The target was a DUF4019 domain-containing protein.

Target sequence: MLKKTLLTALLLGAAAGAFAQSPAPATPAKTQAASTLTPQQKALLEKQNVQMAQAALRIAQMVDQNQLGDIWDQSSSVAKQSTSKSDFVSGVSSDRSKLGAAGERRLQAITRTASKGGKVPAGVYVNVSYATHFAKAPRPVRELISFHLDSDKVWRVAGYTLR

Starting minibinder: MEISIKKEVDFSNYKFPDIKPEDLSKEERKKILRELFKKRFSDEEVKILMSLDDEILDKLLYLIFQFGGFIPITIIV

This is the structural model for those sequences.
């Protein structure tokens, strides 16, 4: 209860997903705004999107392998200040046990948000969303992996949300 | 009260200085960012955006420079 709330609040919650308040674009960098980009800007954005999708997939695979403590250890200070390691591990483990084994993942969206604070801690985030098939779920579930831009300009995992 | 500004930030027509953001003073970085925001947002929205913590503003400017003046980001204040 408190365990899920702390992790969920940092990740904007599985059901609420504060980053879901931003429009859910059909594809990253390929929205109507992308039509005004120079080729150079388009290439830079796509390069970051590829890198963030690869990082997010790696985090999701670590969850599949029950390497939750390792995820927390490499997480942003924002995540560490919001939840204990044990609360993160128990919360994610509990949520995943209800879904069973992960199957196919389909990248849905990559979005960027900046938060002043509140339910989502202050910061700049990249949010990677997958539609993922799970053995015990009748329909694909949204896996949201969020990264915070730390003060050293490194993107570090800040959240993992299921819904 | 939470206010959400959900406009994409595209400043492709802004002539950026030759100097990298890390070489500018804090005041100069904030001045550049304010001028960028004024090109796309109302005066009221600029006030809201500039109320973000200095660390967040610096991160936004960093990203704008990384993307050559375009940043597809939603700002929640």
């Amino acid at each position: 209860m408190l365990k899920k709330t702390l992790l969920t609040a940092l990740l904007l919650g599985a059901a609420a997903g504060a980053f879901a308040q931003s429009p859910a674009p059909a594809t990253p960098a390929k929205t109507q705004a992308a039509s005004t980009l120079t080729p150079q800007q388009k290439a830079l954005l796509e390069k970051q999107n590829v890198q963030m999708a690869q990082a997010a997939l790696r985090i999701a695979q670590m969850v599949d392998q029950n390497q939750l403590g390792d995820i927390w250890d490499q997480s942003s200070s924002v995540a560490k200040q919001s939840t204990s390691k044990s609360d993160f591990v128990s919360g994610v483990s509990s949520d995943r046990s209800k879904l069973g084994a992960a199957g196919e993942r389909r990248l849905q969206a990559i979005t960027r948000t900046a938060s002043k604070g509140g339910k989502v801690p202050a910061g700049v985030y990249v949010n990677v969303s997958y539609a993922t098939h799970f053995a015990k779920a009748p329909r694909p579930v949204r896996e949201l992996i969020s990264f915070h831009l730390d003060s050293d300009k490194v993107w570090r995992v800040a959240g993992y949300t299921l819904r | 009260m939470e206010i959400s500004i959900k406009k994409e930030v595209d400043f492709s027509n802004y002539k950026f200085p030759d100097i990298k953001p890390e070489d500018l003073s804090k005041e100069e970085r904030k001045k550049i960012l304010r001028e960028l925001f004024k090109k796309r947002f109302s005066d009221e929205e600029v006030k809201i955006l500039m109320s973000l913590d200095d660390e967040i503003l610096d991160k936004l400017l960093y990203l704008i420079f990384q993307f050559g003046g375009f940043i597809p980001i939603t700002i929640i204040v």

Every structure and binding outcome here is a prediction from a modelled interface, not a measurement.

The first candidate, I56->E/Y62->T, brought a large loss of predicted affinity. In the binder's third helix, I56 had rested against target A122 and G123, and Y62 against target K153. The candidate could not be placed reliably on the target. Putting a charge against small nonpolar residues may have hurt, as may losing the ring beside the lysine.

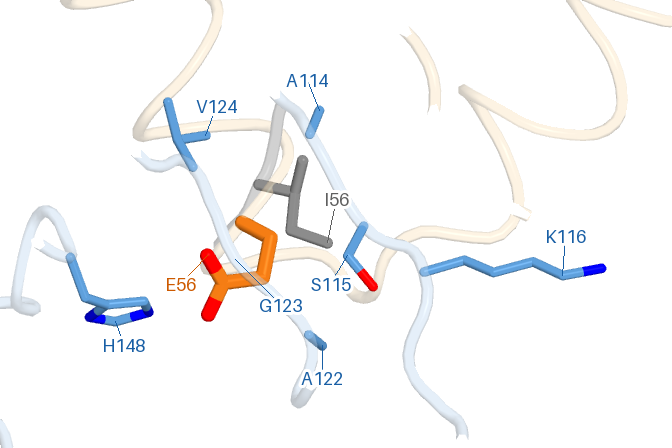
I56->E near target A122, G123 and V124, with the old side chain gray, the new one orange and target residues blue. In every panel, a dashed line is a polar contact in that particular model; the description keeps to bonds found in a majority of the models.

When L52->V/L63->R was introduced into the working design, still the starting sequence, predicted binding declined sharply. Binder loop residue L52 had touched target K116, while L63 in the third helix had met target L149 and W155. No dependable arrangement emerged. Arginine probably suited that hydrophobic patch poorly, though the shorter valine could also have contributed.

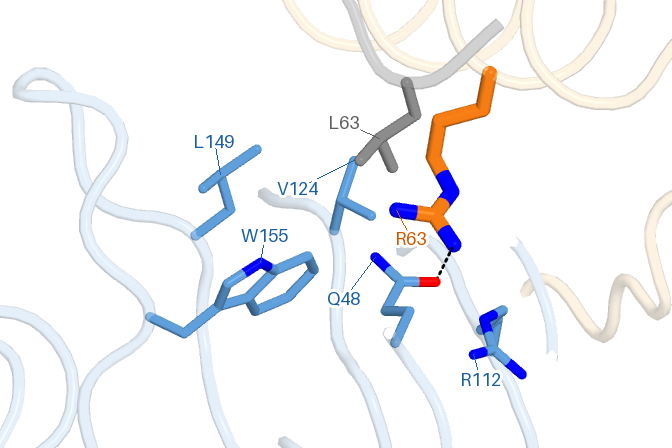
L63->R near target V124, L149 and W155.

With E2->D/E55->P introduced, modelled affinity held steady, and neither change was kept. Binder loop position 2 had no lasting target contact with either acid. In the third helix, E55 had only grazed target S151, and proline lost that touch. The binder shifted, bringing its I76 against target T113.

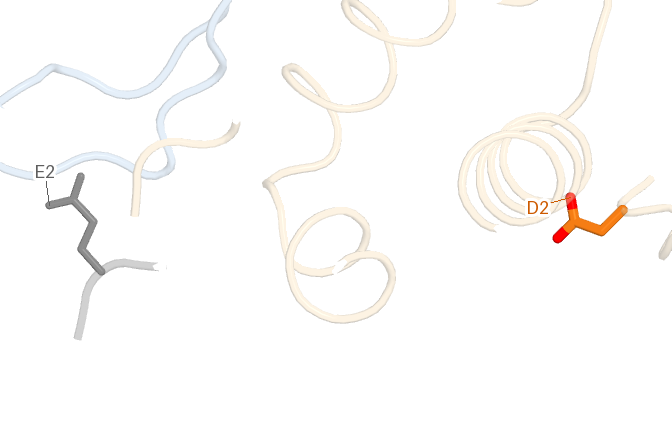
E2->D, with the old binder laid onto the new pose and no target residue near enough to draw.

The candidate I73->Y/T74->H/I76->Y was predicted to bind far more loosely. Binder I73 had lain against target R112 and T113, just before a strand in which T74 and I76 made backbone hydrogen bonds with target R112, A114 and K116. No reliable complex remained. Although strand pairing uses the backbone, the side chains must still fit, and the added rings may have crowded it.

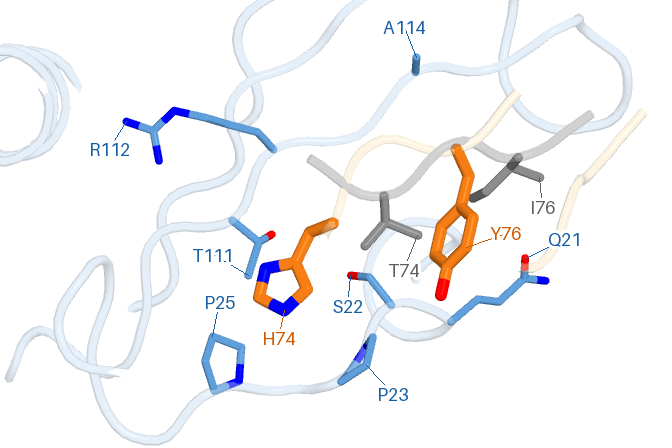
T74->H/I76->Y laid onto the earlier design's pose, near target P25, R112 and A114.

For Y62->R/I76->E, expected affinity was much lower than the working design's. The binder's placement became uncertain, leaving only the old contacts as a guide. Arginine put a positive charge where binder Y62 had met target K153, which suggests repulsion. Glutamate also favors strands less than isoleucine does and may have weakened pairing with target A114 and K116.

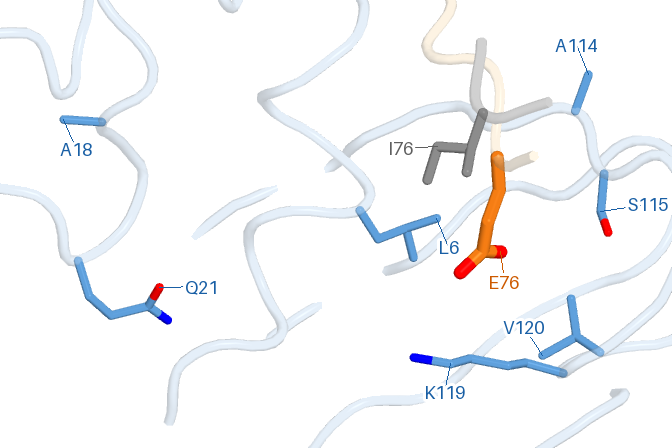
I76->E near target A114, S115 and K119.

Candidate D10->R/L63->V gave a loss of predicted affinity. Binder loop residue D10 had hydrogen-bonded to target T36, whereas arginine found no steady partner. Valine at binder position 63 only brushed target V124 and L149 and no longer reached W155. The binder shifted, gaining contacts through L60 and Y62 but losing others through I56 and V77. The missing bond and the thinner packing were both plausible causes.

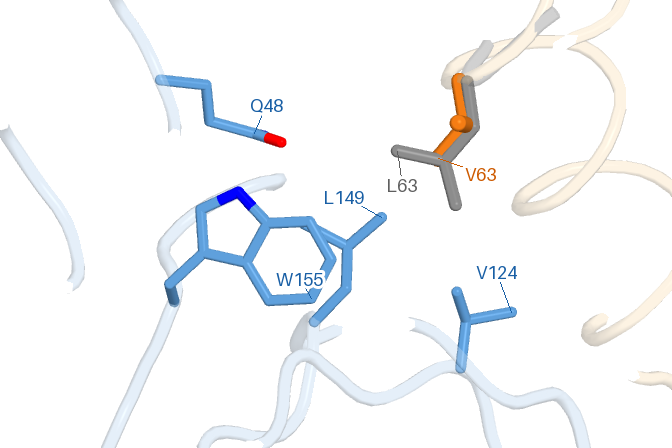
L63->V near target V124, L149 and W155.

When L52->Y/F67->Y was introduced, modelled binding declined. Binder Y52 spread across target A114, S115 and K116 and hydrogen-bonded to the A114 backbone. In the third helix, binder F67 had leaned on target L44, L45 and Q48; tyrosine bonded to Q48 but lost L45. Binder F70 and I75 also lost their packing against target Q41 and A114, respectively. The new hydrogen bonds apparently did not repay the lost packing.

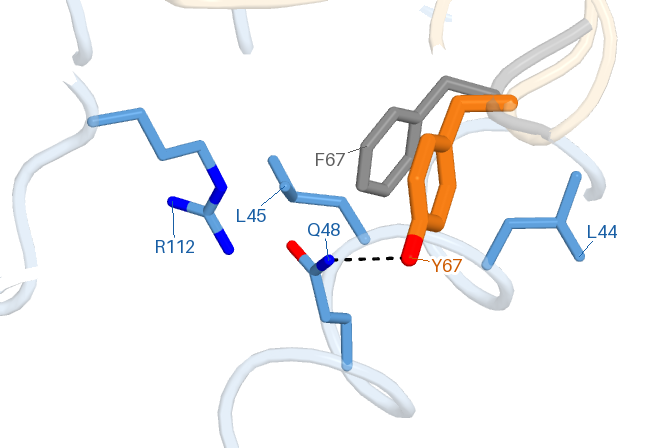
F67->Y near target L44, L45 and Q48.

With L52->K/F67->V introduced, predicted affinity fell steeply, and no trustworthy placement was found. Lysine brought a like charge to the binder position facing target K116. Valine was probably too short to replace the phenylalanine ring across target L44, L45 and Q48. Either change could have been responsible.

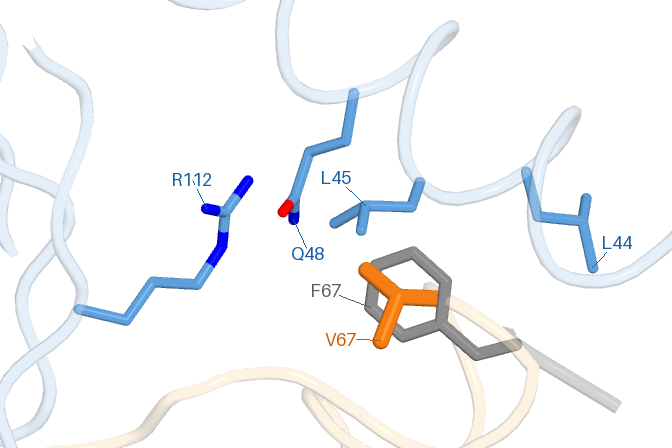
F67->V near target L44, L45 and Q48.

The candidate E2->Q/K6->I was expected to bind about as well as the working design. Neither binder loop position held a steady target contact before or after, which may explain the tolerance even though the binder moved. The starting sequence remained the working design.

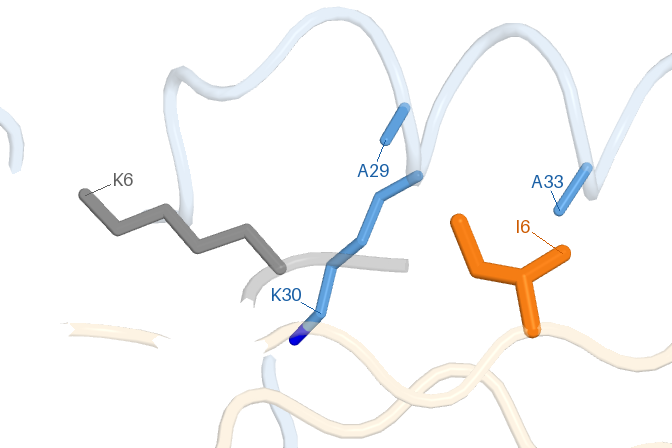
K6->I near target A29, K30 and A33, with the old binder laid onto the new pose.

For E8->R/F70->D/T74->S, computed affinity was far lower. In the binder's loops, E8 had touched target A33, and F70 had covered target L37 and Q41, while binder T74 had paired with the target strand. The new complex was too uncertain to read. Aspartate beside a leucine was a likely liability, as was serine's weaker preference for strands, but the charge reversal could also have mattered.

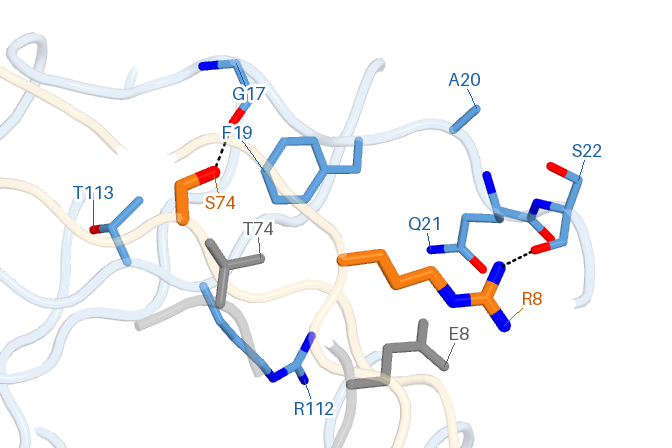
T74->S/E8->R with target Q21, R112 and T113.

Candidate L63->F/F70->T showed a large loss of predicted affinity and had no dependable bound arrangement. Phenylalanine kept binder position 63 hydrophobic but may have been the wrong shape for target L149 and W155. Threonine offered less nonpolar surface to target L37 than the old ring had.

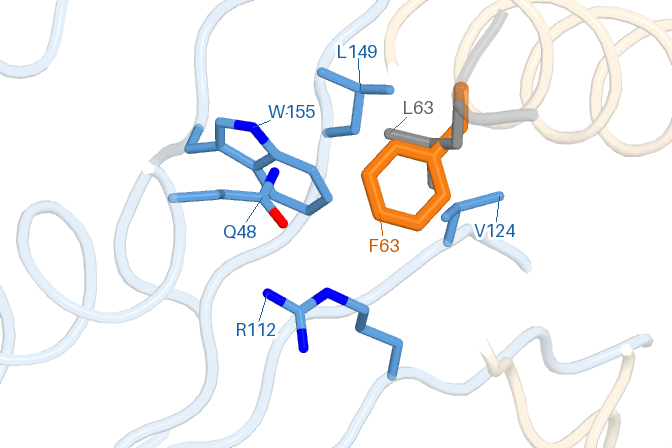
L63->F near target V124, L149 and W155.

When E8->S/F70->L was introduced, predicted binding improved, and this candidate became the working design. Binder position 8 moved from target A33 to L37, while L70 only skimmed L37 and no longer packed against target Q41. As the binder shifted, its Y62 reached target L149 and its F67 backbone hydrogen-bonded to target Q41, although binder I56, P72 and V77 gave up contacts. These exchanges did not clearly explain the gain, but a ring at position 70 was evidently dispensable.

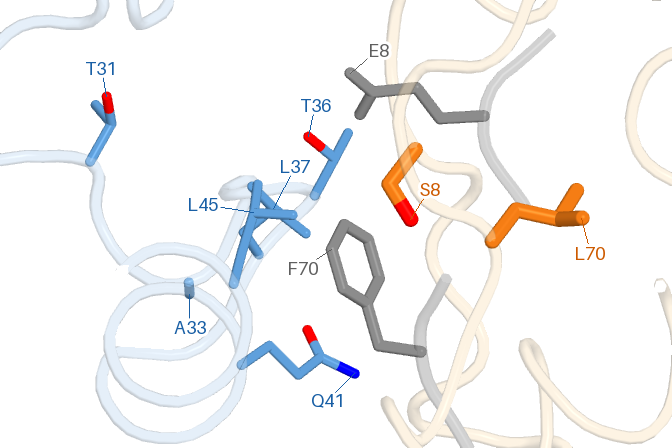
E8->S/F70->L near target A33, L37 and Q41.

With S8->N/S12->K/L52->F added to that design, modelled affinity rose, and all three changes were carried forward. Binder F52 lay across target A114, S115 and K116, where leucine had reached only K116. Binder N8 left target L37 for faint touches on Q32 and T36, and loop position 12 still had no steady contact.

The binder moved again. Its S51 hydrogen-bonded to target K116, its L70 backbone replaced G68 in bonding to target Q41, and its I75 loosened from target A114. The ring's broader coverage was a plausible contributor, though never tested alone. Tyrosine had covered the same stretch in a candidate predicted to be weaker, where its hydroxyl or the accompanying F67->Y may have been the cost.

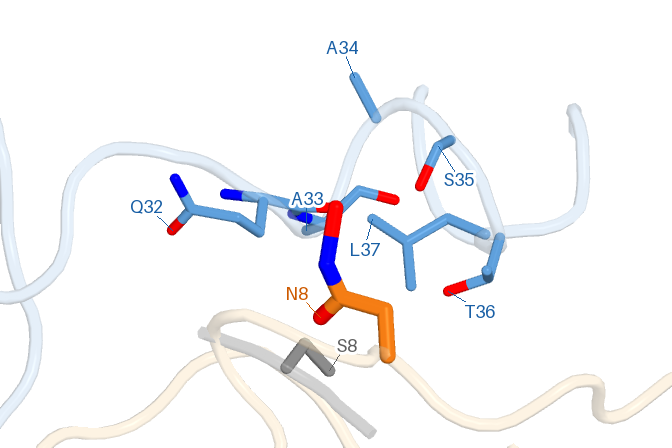
S8->N near target Q32, T36 and L37.

The candidate I56->V/I75->F was predicted to bind more tightly and became the working design. Binder V56 kept the contacts with target A122 and G123, and on the binder's strand F75 settled against target A114, which isoleucine had scarcely reached. With a further shift, binder S51 added a backbone hydrogen bond to target K116 and binder L63 met target W155, while binder I73 left A114. The smaller helix residue and larger strand residue may together have seated the binder better.

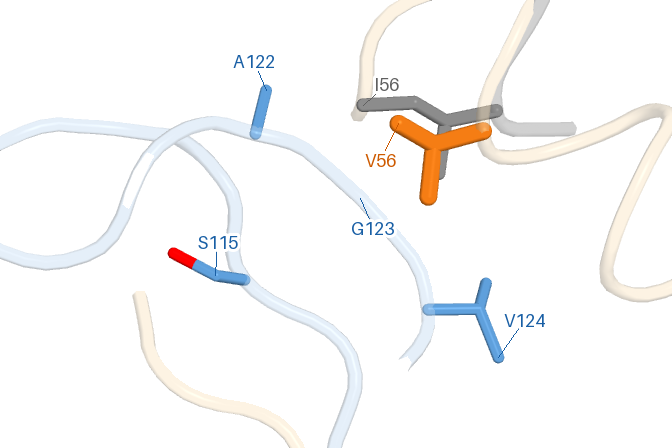
I56->V near target A122, G123 and V124.

For V9->T/S51->G/L60->K, expected affinity was far lower, and the binder could not be positioned with confidence. Its loop residue V9 had made no steady contact, but S51 in the second helix had bonded to target K116, and L60 in the third had rested on target V124. Glycine removed the hydroxyl and may have loosened the helix, while lysine brought charge to a hydrophobic contact.

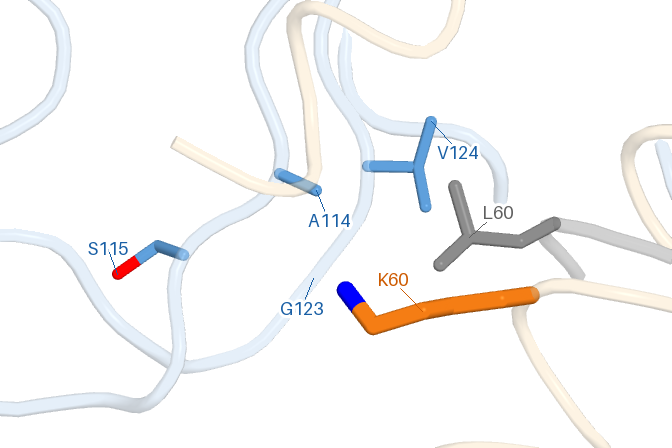
L60->K laid onto the earlier design's pose, near target A114, G123 and V124.

Candidate N8->E/D10->N/P72->E brought a large loss of predicted affinity and was not kept. Binder position 8 had no steady contact either way, and position 10 gained only a light touch on target T36. Binder loop residue P72 had sat against target L37, whereas glutamate met T27 instead, and in the shifted complex binder Y62 lost target L149. Proline may have braced the loop leading into the strand, though the contacts alone hardly explained so large a drop.

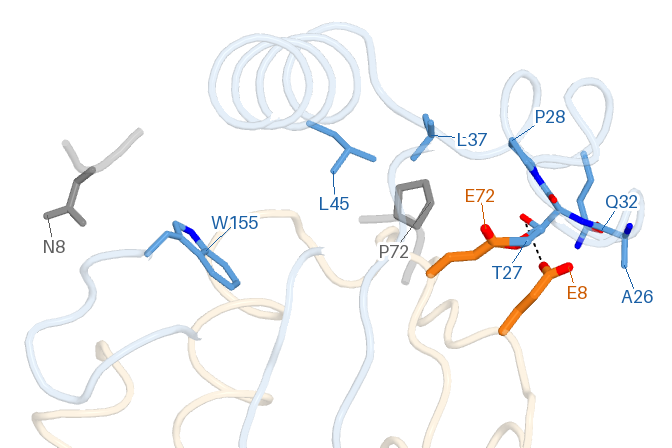
P72->E/N8->E near target T27, Q32 and L37.

The best design overall was therefore the one completed by I56->V/I75->F. It carried E8->N/S12->K/L52->F/I56->V/F70->L/I75->F relative to the start, had a confidently modelled interface, and was predicted to bind far more strongly.

Final sequence: MEISIKKNVDFKNYKFPDIKPEDLSKEERKKILRELFKKRFSDEEVKILMSFDDEVLDKLLYLIFQFGGLIPITFIV

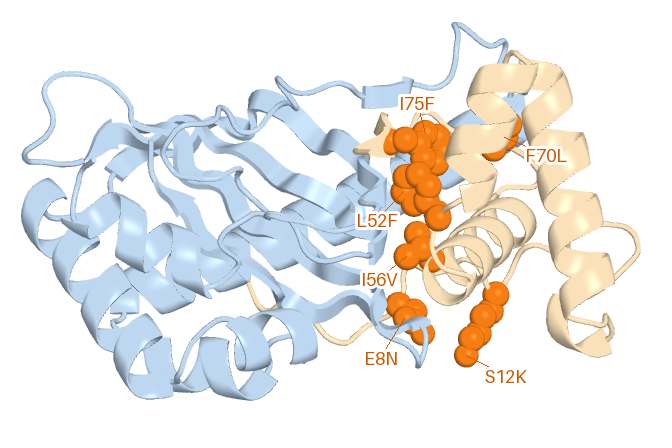
The whole final complex, with the target pale blue, the binder pale orange and side chains that differ from the start as orange spheres.

The predictions favored a binder that offered this target a largely hydrophobic helix face beside a pairing strand. On the helix, that meant a compact nonpolar residue at 56 against target A122 and G123, leucine at 60 against V124, leucine at 63 against L149 and W155, and phenylalanine at 67 against L44, L45 and Q48. Binder K59 and Y62 completed the contacts around target L149. On the strand, binder T74 and I76 paired with the backbone of target R112, A114 and K116, supported by the binder's hydrophobic I73 and F75. Nearby, the favored design held target K116 with a hydrogen-bonding serine at 51 and a phenylalanine at 52.

The predictions disfavored candidates that put charge at binder packing positions 52, 56, 60, 62, 63, 70, 72 or 76, replaced L63 or F67, or placed rings at 73, 74 and 76 together. Binder positions 2, 6 and 55 tolerated the changes tried. Because every candidate combined changes, each preference at a single position remains an inference.